# Mutating an antibody Fv against a Deinococcus cupin protein

Target, a cupin type-2 domain-containing protein from Deinococcus: MNPAEVPPHPSPPAPCHARRMTQAKTYKVSRDETQHGKDSEHHLIAGYNSSMRLWHNEEPSDTADKTPRSHEYETLGYVISGQVELTVDGQTLTLSAGDSYRVPKGAEHVFRVTETLTAVEVTTPATNK

Starting Fv: VH: QVQLQESGPGLVKPSETLSLTCTVSGHSSKYNTVHWVRQAPGKGLEWLGVIYNKGRTKYNTPFTSRLTISVDTSKNQFSLKLSSVTAADTAVYYCARVNHNAFAHWGQGTLVTVSS VL: EIVLTQSPDFQSVTPKEKVTITCRASQSIWGSVHWYQQKPDQSPKLLIKHTSYLASGIPSRFSGSGSGTDFTLTINSLEAEDAATYYCQQKYSYPRTFGQGTKLEIK

The starting VL meets target residues Arg31, Asp32, His36 and His56, while VH reaches toward an acidic stretch that includes Glu58, Glu59 and Asp62. All structures and outcomes here are model predictions, not laboratory measurements.

Binder residues always carry VH or VL, and other numbered residues are the target's. Numbering is sequential along each chain.

## VH V98H

Q: VH Val98, in CDR-H3, only grazes the target's Pro60, Ser61 and Asp62. What does histidine do here?

A: Predicted affinity stays about level, and the start remains the best design so far. Histidine rests against Glu59, but VH Asn101 loses its hydrogen bond to Ser40, perhaps cancelling the gain.

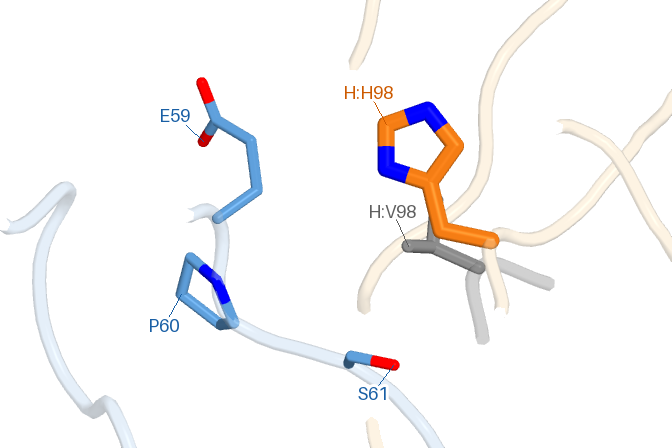
VH V98H, with the old side chain gray, the new one orange and target Glu59, Pro60 and Ser61 blue. Only one of the repeated predictions is pictured each time, with dashes for its possible hydrogen bonds; some don't hold up in repeat predictions, and the text doesn't count them.

## VH N99G + VL Y53H

Q: VH Asn99 (CDR-H3) brushes Ser61 and Asp65. VL Tyr53 (CDR-L2) lies along His36, Gly37 and Lys38, hydrogen-bonding to the His36 backbone. How does replacing both fare?

A: The candidate is about as likely to bind, by the model, and is set aside. Glycine skims Ser61 and Asp62, while histidine makes no lasting contact.

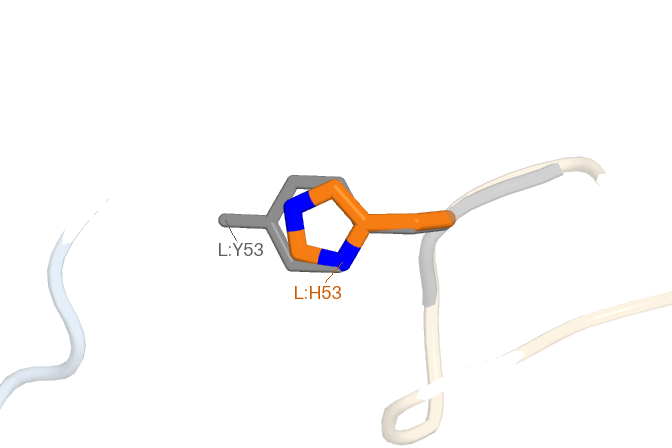
VL Y53H, with the old binder overlaid on the new pose and no target residue near enough to draw.

## VL Y53N

Q: What if VL Tyr53, lying along His36 to Lys38, becomes asparagine instead?

A: Predicted affinity again holds steady, so tyrosine stays. Asparagine hardly reaches Lys38. Both replacements suggest that the tyrosine's contacts add little net benefit.

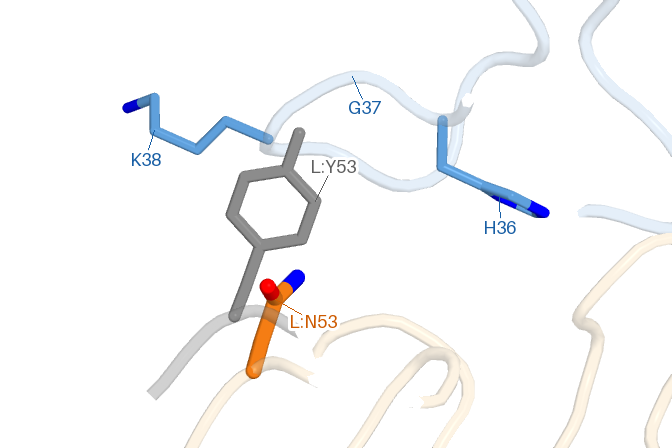
VL Y53N beside target His36, Gly37 and Lys38.

## VH R97Y

Q: VH Arg97, in CDR-H3, rests against Asp62 and forms a salt bridge with it. What follows from a change to tyrosine?

A: Predicted affinity increases, and the mutation is carried forward. Tyrosine hydrogen-bonds to Asp62 and Asp65 and leans on the latter. VH Thr33 and the VH Asn32 backbone also gain bonds to Asp62, as VH Tyr52 does to Glu115. This network may suit the loop better than the ion pair did.

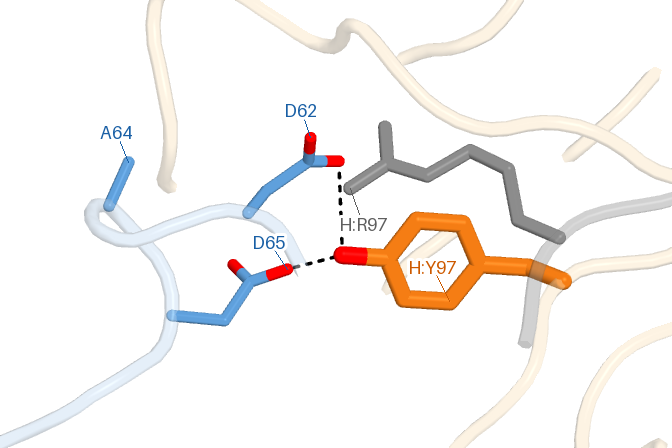
VH R97Y with target Asp62, Ala64 and Asp65.

## VH N101H + VL S28T

Q: VH Asn101 (CDR-H3) hydrogen-bonds to Ser40, Glu58 and the Glu59 backbone, and VL Ser28 (CDR-L1) to Asp32. What happens when both grow?

A: The result is a far poorer predicted binder and is dropped. Threonine keeps the Asp32 bond and histidine the Glu58 bond, but those to Ser40 and Glu59 vanish. The ring may fit this polar site badly, though neither mutation is tested alone.

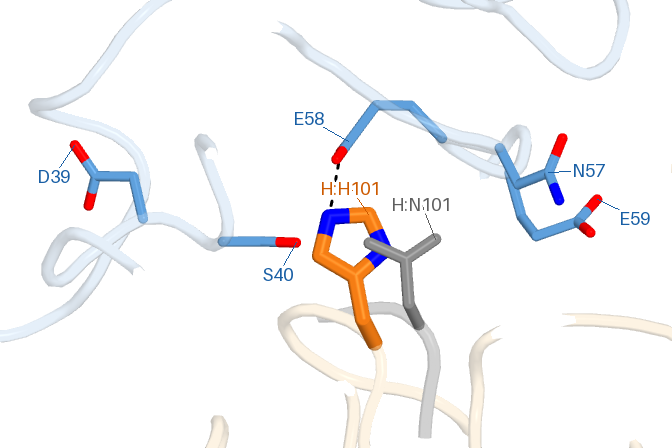
VH N101H among target Ser40, Asn57, Glu58 and Glu59.

## VL Y94R

Q: VL Tyr94, in CDR-L3, hydrogen-bonds to Glu59 and Thr116 and sits against the latter. How does arginine compare?

A: It is expected to hurt, so tyrosine remains. Arginine forms a salt bridge with Glu59 and still bonds to Thr116, but VH loses hydrogen bonds to Asp62 and Glu115. Since VL Arg96 already pairs with Glu59, another charge may not repay those losses.

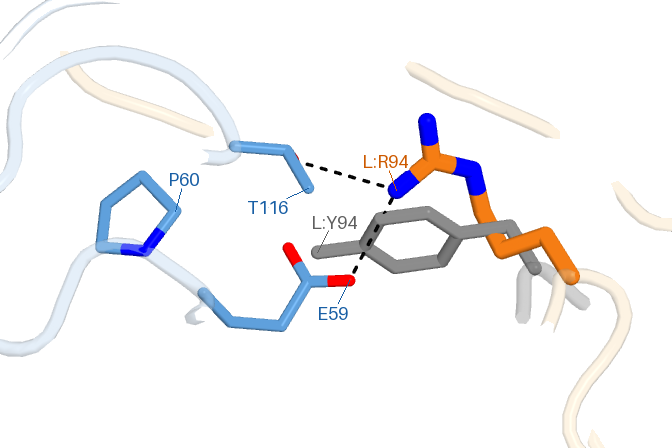
VL Y94R near target Glu59, Pro60 and Thr116.

## VH Y52Q

Q: VH Tyr52, in CDR-H2, contacts Pro60 and Glu115, with a hydrogen bond to the glutamate. What does glutamine change?

A: This is a better predicted binder and becomes the best design so far. Glutamine bonds to Thr116 and the pose shifts. VH His27 meets Thr63, and VH Ser29 bonds to Asp62 as several earlier partners let go. The slimmer side chain may let VH settle more favorably.

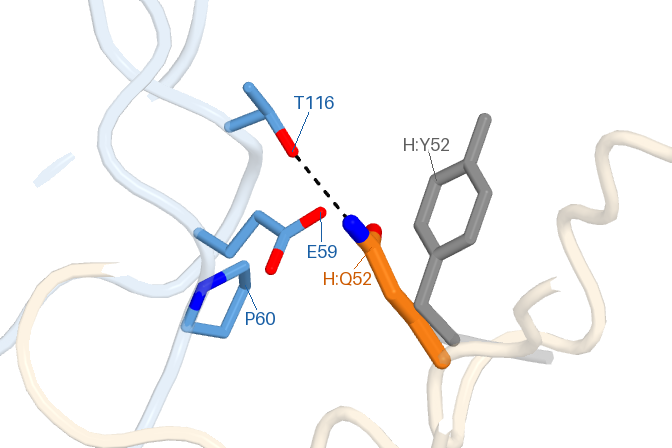
VH Y52Q with target Glu59, Pro60 and Thr116, the old binder overlaid on the new pose.

## VH N32F

Q: VH Asn32, in CDR-H1, makes only glancing contact with Pro60. Does phenylalanine alter the prediction?

A: Predicted affinity is essentially unchanged, and the candidate is set aside. The ring merely brushes Pro60 and Ser61. Nearby changes may balance: VH Tyr31, for example, gains a hydrogen bond to Glu85 but loses its backbone bond to Ser61.

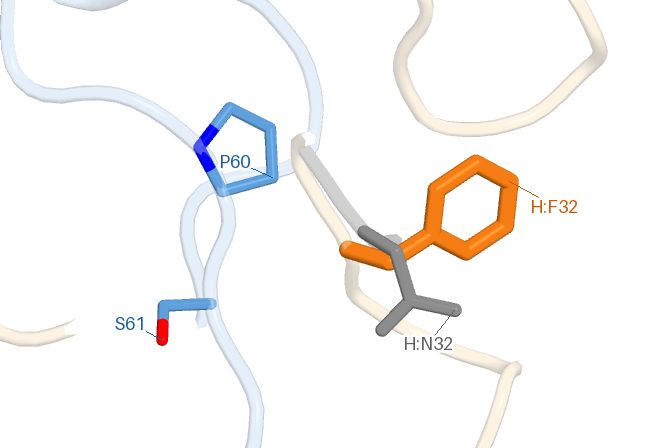
VH N32F beside target Pro60 and Ser61.

## VL G31L

Q: VL Gly31, in CDR-L1, hydrogen-bonds to His36 through its backbone. What comes of placing leucine there?

A: Predicted affinity decreases sharply, and glycine stays. Leucine keeps that bond and presses against Gln35 and His36, but neighboring VL Trp30 loses its own backbone bond to His36. The loop probably needs glycine's small size or backbone freedom.

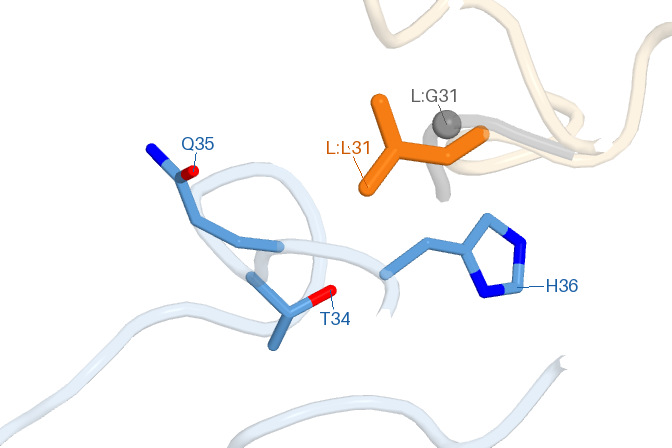
VL G31L with target Thr34, Gln35 and His36.

## VH H35Y

Q: VH His35, in CDR-H1, hydrogen-bonds to Glu59. How does tyrosine fare in its place?

A: By the model, the candidate is much less likely to bind, and it is discarded. Tyrosine scarcely contacts Glu59, and VH His100 no longer nestles against Asp39 and Glu58. The larger ring may both forfeit the bond and displace CDR-H3.

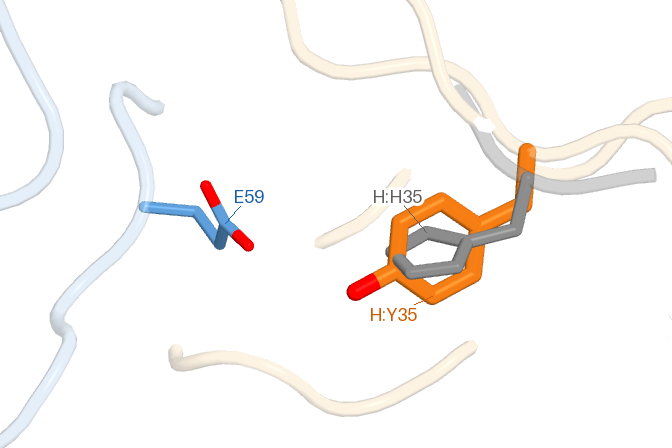
VH H35Y next to target Glu59.

## VH N32F + VL K91S

Q: VH Asn32 grazes Pro60, while VL Lys91 (CDR-L3) hydrogen-bonds to Ser40. What do phenylalanine and serine do together?

A: The pair is expected to help, and both are carried forward. Phenylalanine only skims Pro60 and serine has no stable target contact, but VH Gly26 and VH Ser28 gain backbone-to-backbone bonds with Ala64 and Asp62, respectively. VH N32F alone is neutral, which points to VL K91S, by itself or in combination. Removing the long lysine may let the loops reseat.

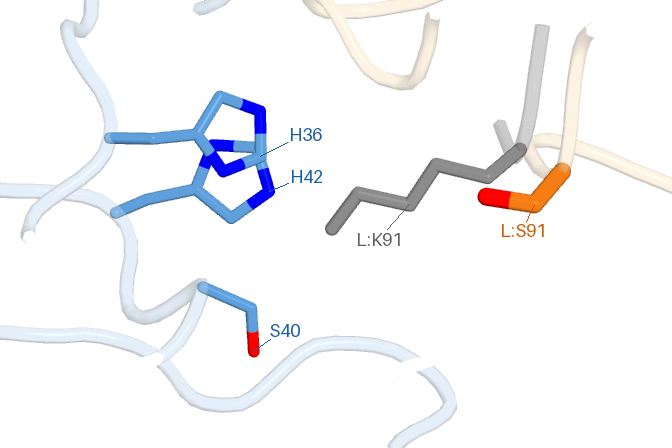
VL K91S near target His36, Ser40 and His42.

## VH S28R + VL W30K

Q: VH Ser28 (CDR-H1) pairs backbones with Asp62. VL Trp30 (CDR-L1) lies against Arg31, His42, Leu54 and His56 and bonds to the Arg31 backbone. What if both become positively charged?

A: Predicted affinity decreases, so neither is kept. Arginine forms a salt bridge with Asp62 and lysine with Asp32, but the contacts with His42, Leu54 and His56 disappear. The arginine also approaches the target's Arg112. Lost aromatic packing, charge repulsion or both could be responsible.

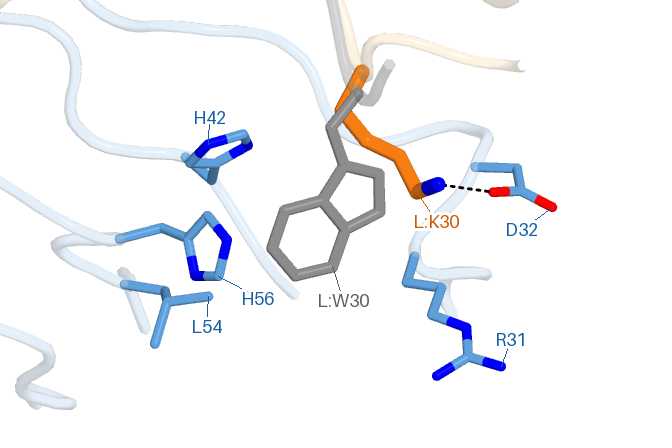
VL W30K among target Arg31, Asp32, His42, Leu54 and His56.

## VH F32Y + VH Y97T

Q: VH Phe32 brushes Pro60, and VH Tyr97 now rests on Ser61 and bonds to the Asp62 backbone. How do tyrosine and threonine compare?

A: They make a poorer predicted binder, which is dropped. The new tyrosine still only grazes Pro60, threonine has no persistent contact, and the backbone bonds of VH Gly26 and VH Ser28 are lost. Threonine's shorter reach is a plausible cause, though not isolated.

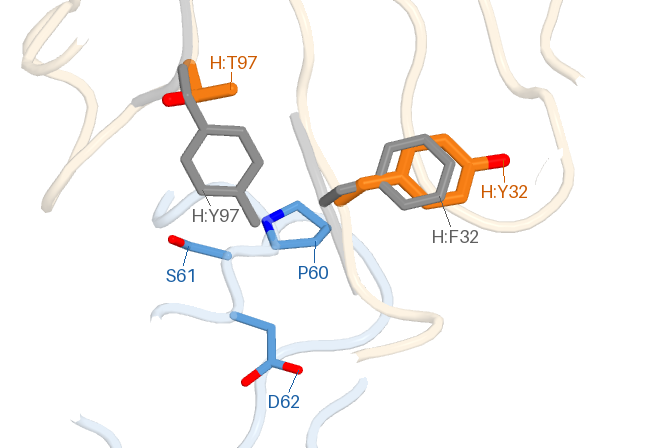
VH F32Y + VH Y97T with target Pro60, Ser61 and Asp62.

## VH N99D

Q: VH Asn99 lightly touches Ser61. What is the effect of a negative charge here?

A: Predicted affinity hardly moves, and asparagine stays. Aspartate makes the same faint contact, suggesting that this position is peripheral.

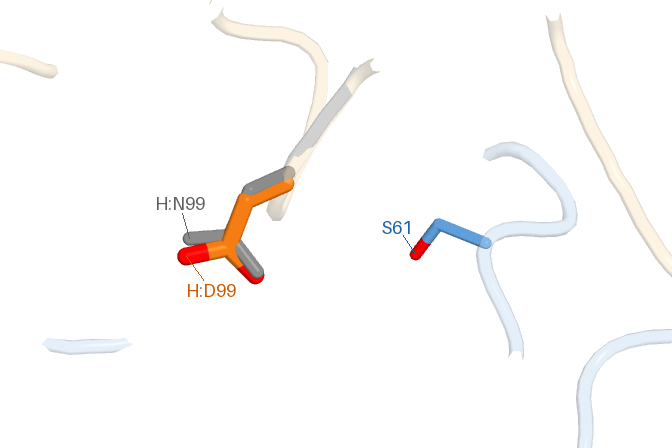
VH N99D beside target Ser61.

## VH H100S

Q: VH His100, in CDR-H3, fits against Asp39, Ser40 and Glu58, hydrogen-bonding to Glu58 and the Asp39 backbone. What does serine do?

A: The mutation is expected to hurt and is not kept. Serine just brushes Asp39 and Ser40, apparently too short to span the gap that histidine bridges.

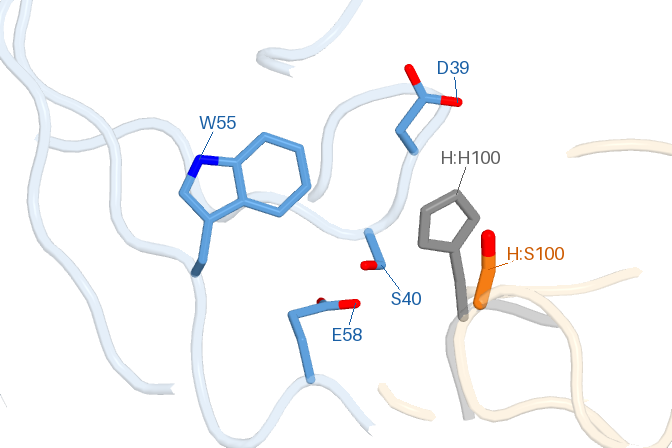
VH H100S with target Asp39, Ser40, Trp55 and Glu58.

## VH T33G + VH H100L

Q: VH Thr33 (CDR-H1) contacts Glu59 and hydrogen-bonds to the Pro60 backbone, while VH His100 links Asp39 and Glu58. What happens with glycine and leucine?

A: Predicted affinity decreases greatly, and the pair is rejected. Glycine hardly meets Pro60, leucine touches Asp39 without hydrogen bonding, and the VH Gly26 and VH Ser28 backbone bonds disappear. Losing polar contacts at both mutated sites probably matters, but their shares cannot be separated.

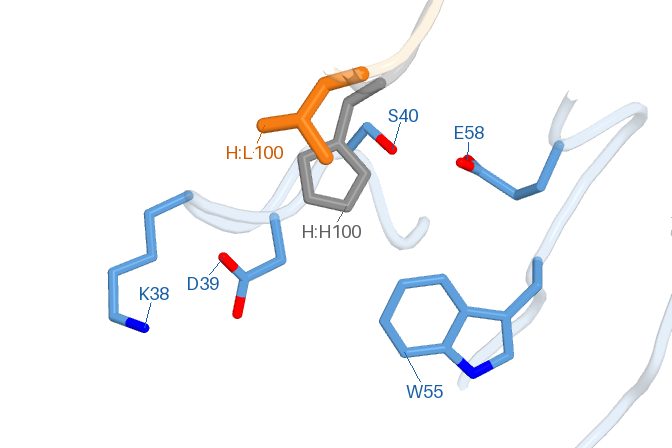
VH H100L among target Lys38, Asp39, Ser40, Trp55 and Glu58.

## VH H100S + VL Y92D

Q: VH His100 bridges Asp39 and Glu58, and VL Tyr92 (CDR-L3) bonds to Arg31 and leans on His56. How do serine and aspartate fare?

A: The model makes this candidate less likely to bind, so it is set aside. Serine grazes Ser40 and Glu58. Aspartate bonds to His56 and, through its backbone, Asn57, but gives up Arg31. VH H100S alone could account for the decline, leaving the aspartate's effect unclear.

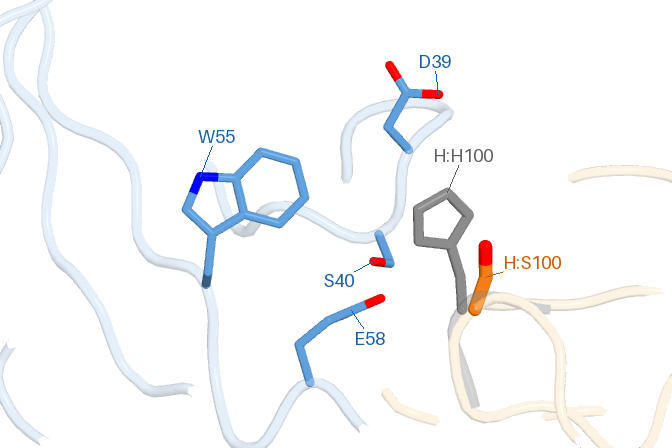
VH H100S near target Asp39, Ser40, Trp55 and Glu58.

## VH N32F + VH Y52Q + VH R97Y + VL K91S

The best design overall carries these mutations. It is a far better predicted binder than the start, with a confidently modelled interface.

Final Fv: VH: QVQLQESGPGLVKPSETLSLTCTVSGHSSKYFTVHWVRQAPGKGLEWLGVIQNKGRTKYNTPFTSRLTISVDTSKNQFSLKLSSVTAADTAVYYCAYVNHNAFAHWGQGTLVTVSS VL: EIVLTQSPDFQSVTPKEKVTITCRASQSIWGSVHWYQQKPDQSPKLLIKHTSYLASGIPSRFSGSGSGTDFTLTINSLEAEDAATYYCQQSYSYPRTFGQGTKLEIK

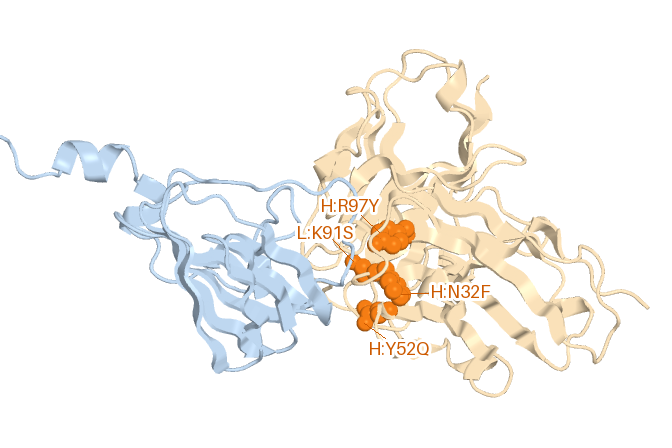
The whole final complex, with the target pale blue, the binder pale orange and side chains that differ from the start as orange spheres.

## What this target wants from a binder

The predictions favor hydrogen bonding along the acidic stretch from Glu58 to Ala64. The backbones of VH Gly26, VH Ser28, VH Tyr31 and VH Thr33 pair with the target's own, and VH Tyr97 lies alongside. Glutamine is preferred to tyrosine at VH 52, where it reaches Glu59 and Thr116. VH 100 favors a polar ring that spans Asp39 and Glu58. Around Glu59, the results support keeping VH His35, VL Tyr94 and, less directly, VH Asn101.

In VL, the predictions favor glycine at position 31, next to the target's His36, and a small serine at position 91, at least alongside VH Phe32. A large aromatic at VL 30 appears to suit the patch formed by Arg31, His42, Leu54 and His56, although that evidence comes from paired mutations. VH 98, VH 99 and VL 53 tolerate the replacements tried.

By the model, avoid extra bulk at VL 31 and VH 35, a short side chain at VH 100, and trading aromatic contacts for positive charge merely because the target is acidic. New salt bridges do not reliably raise predicted affinity here.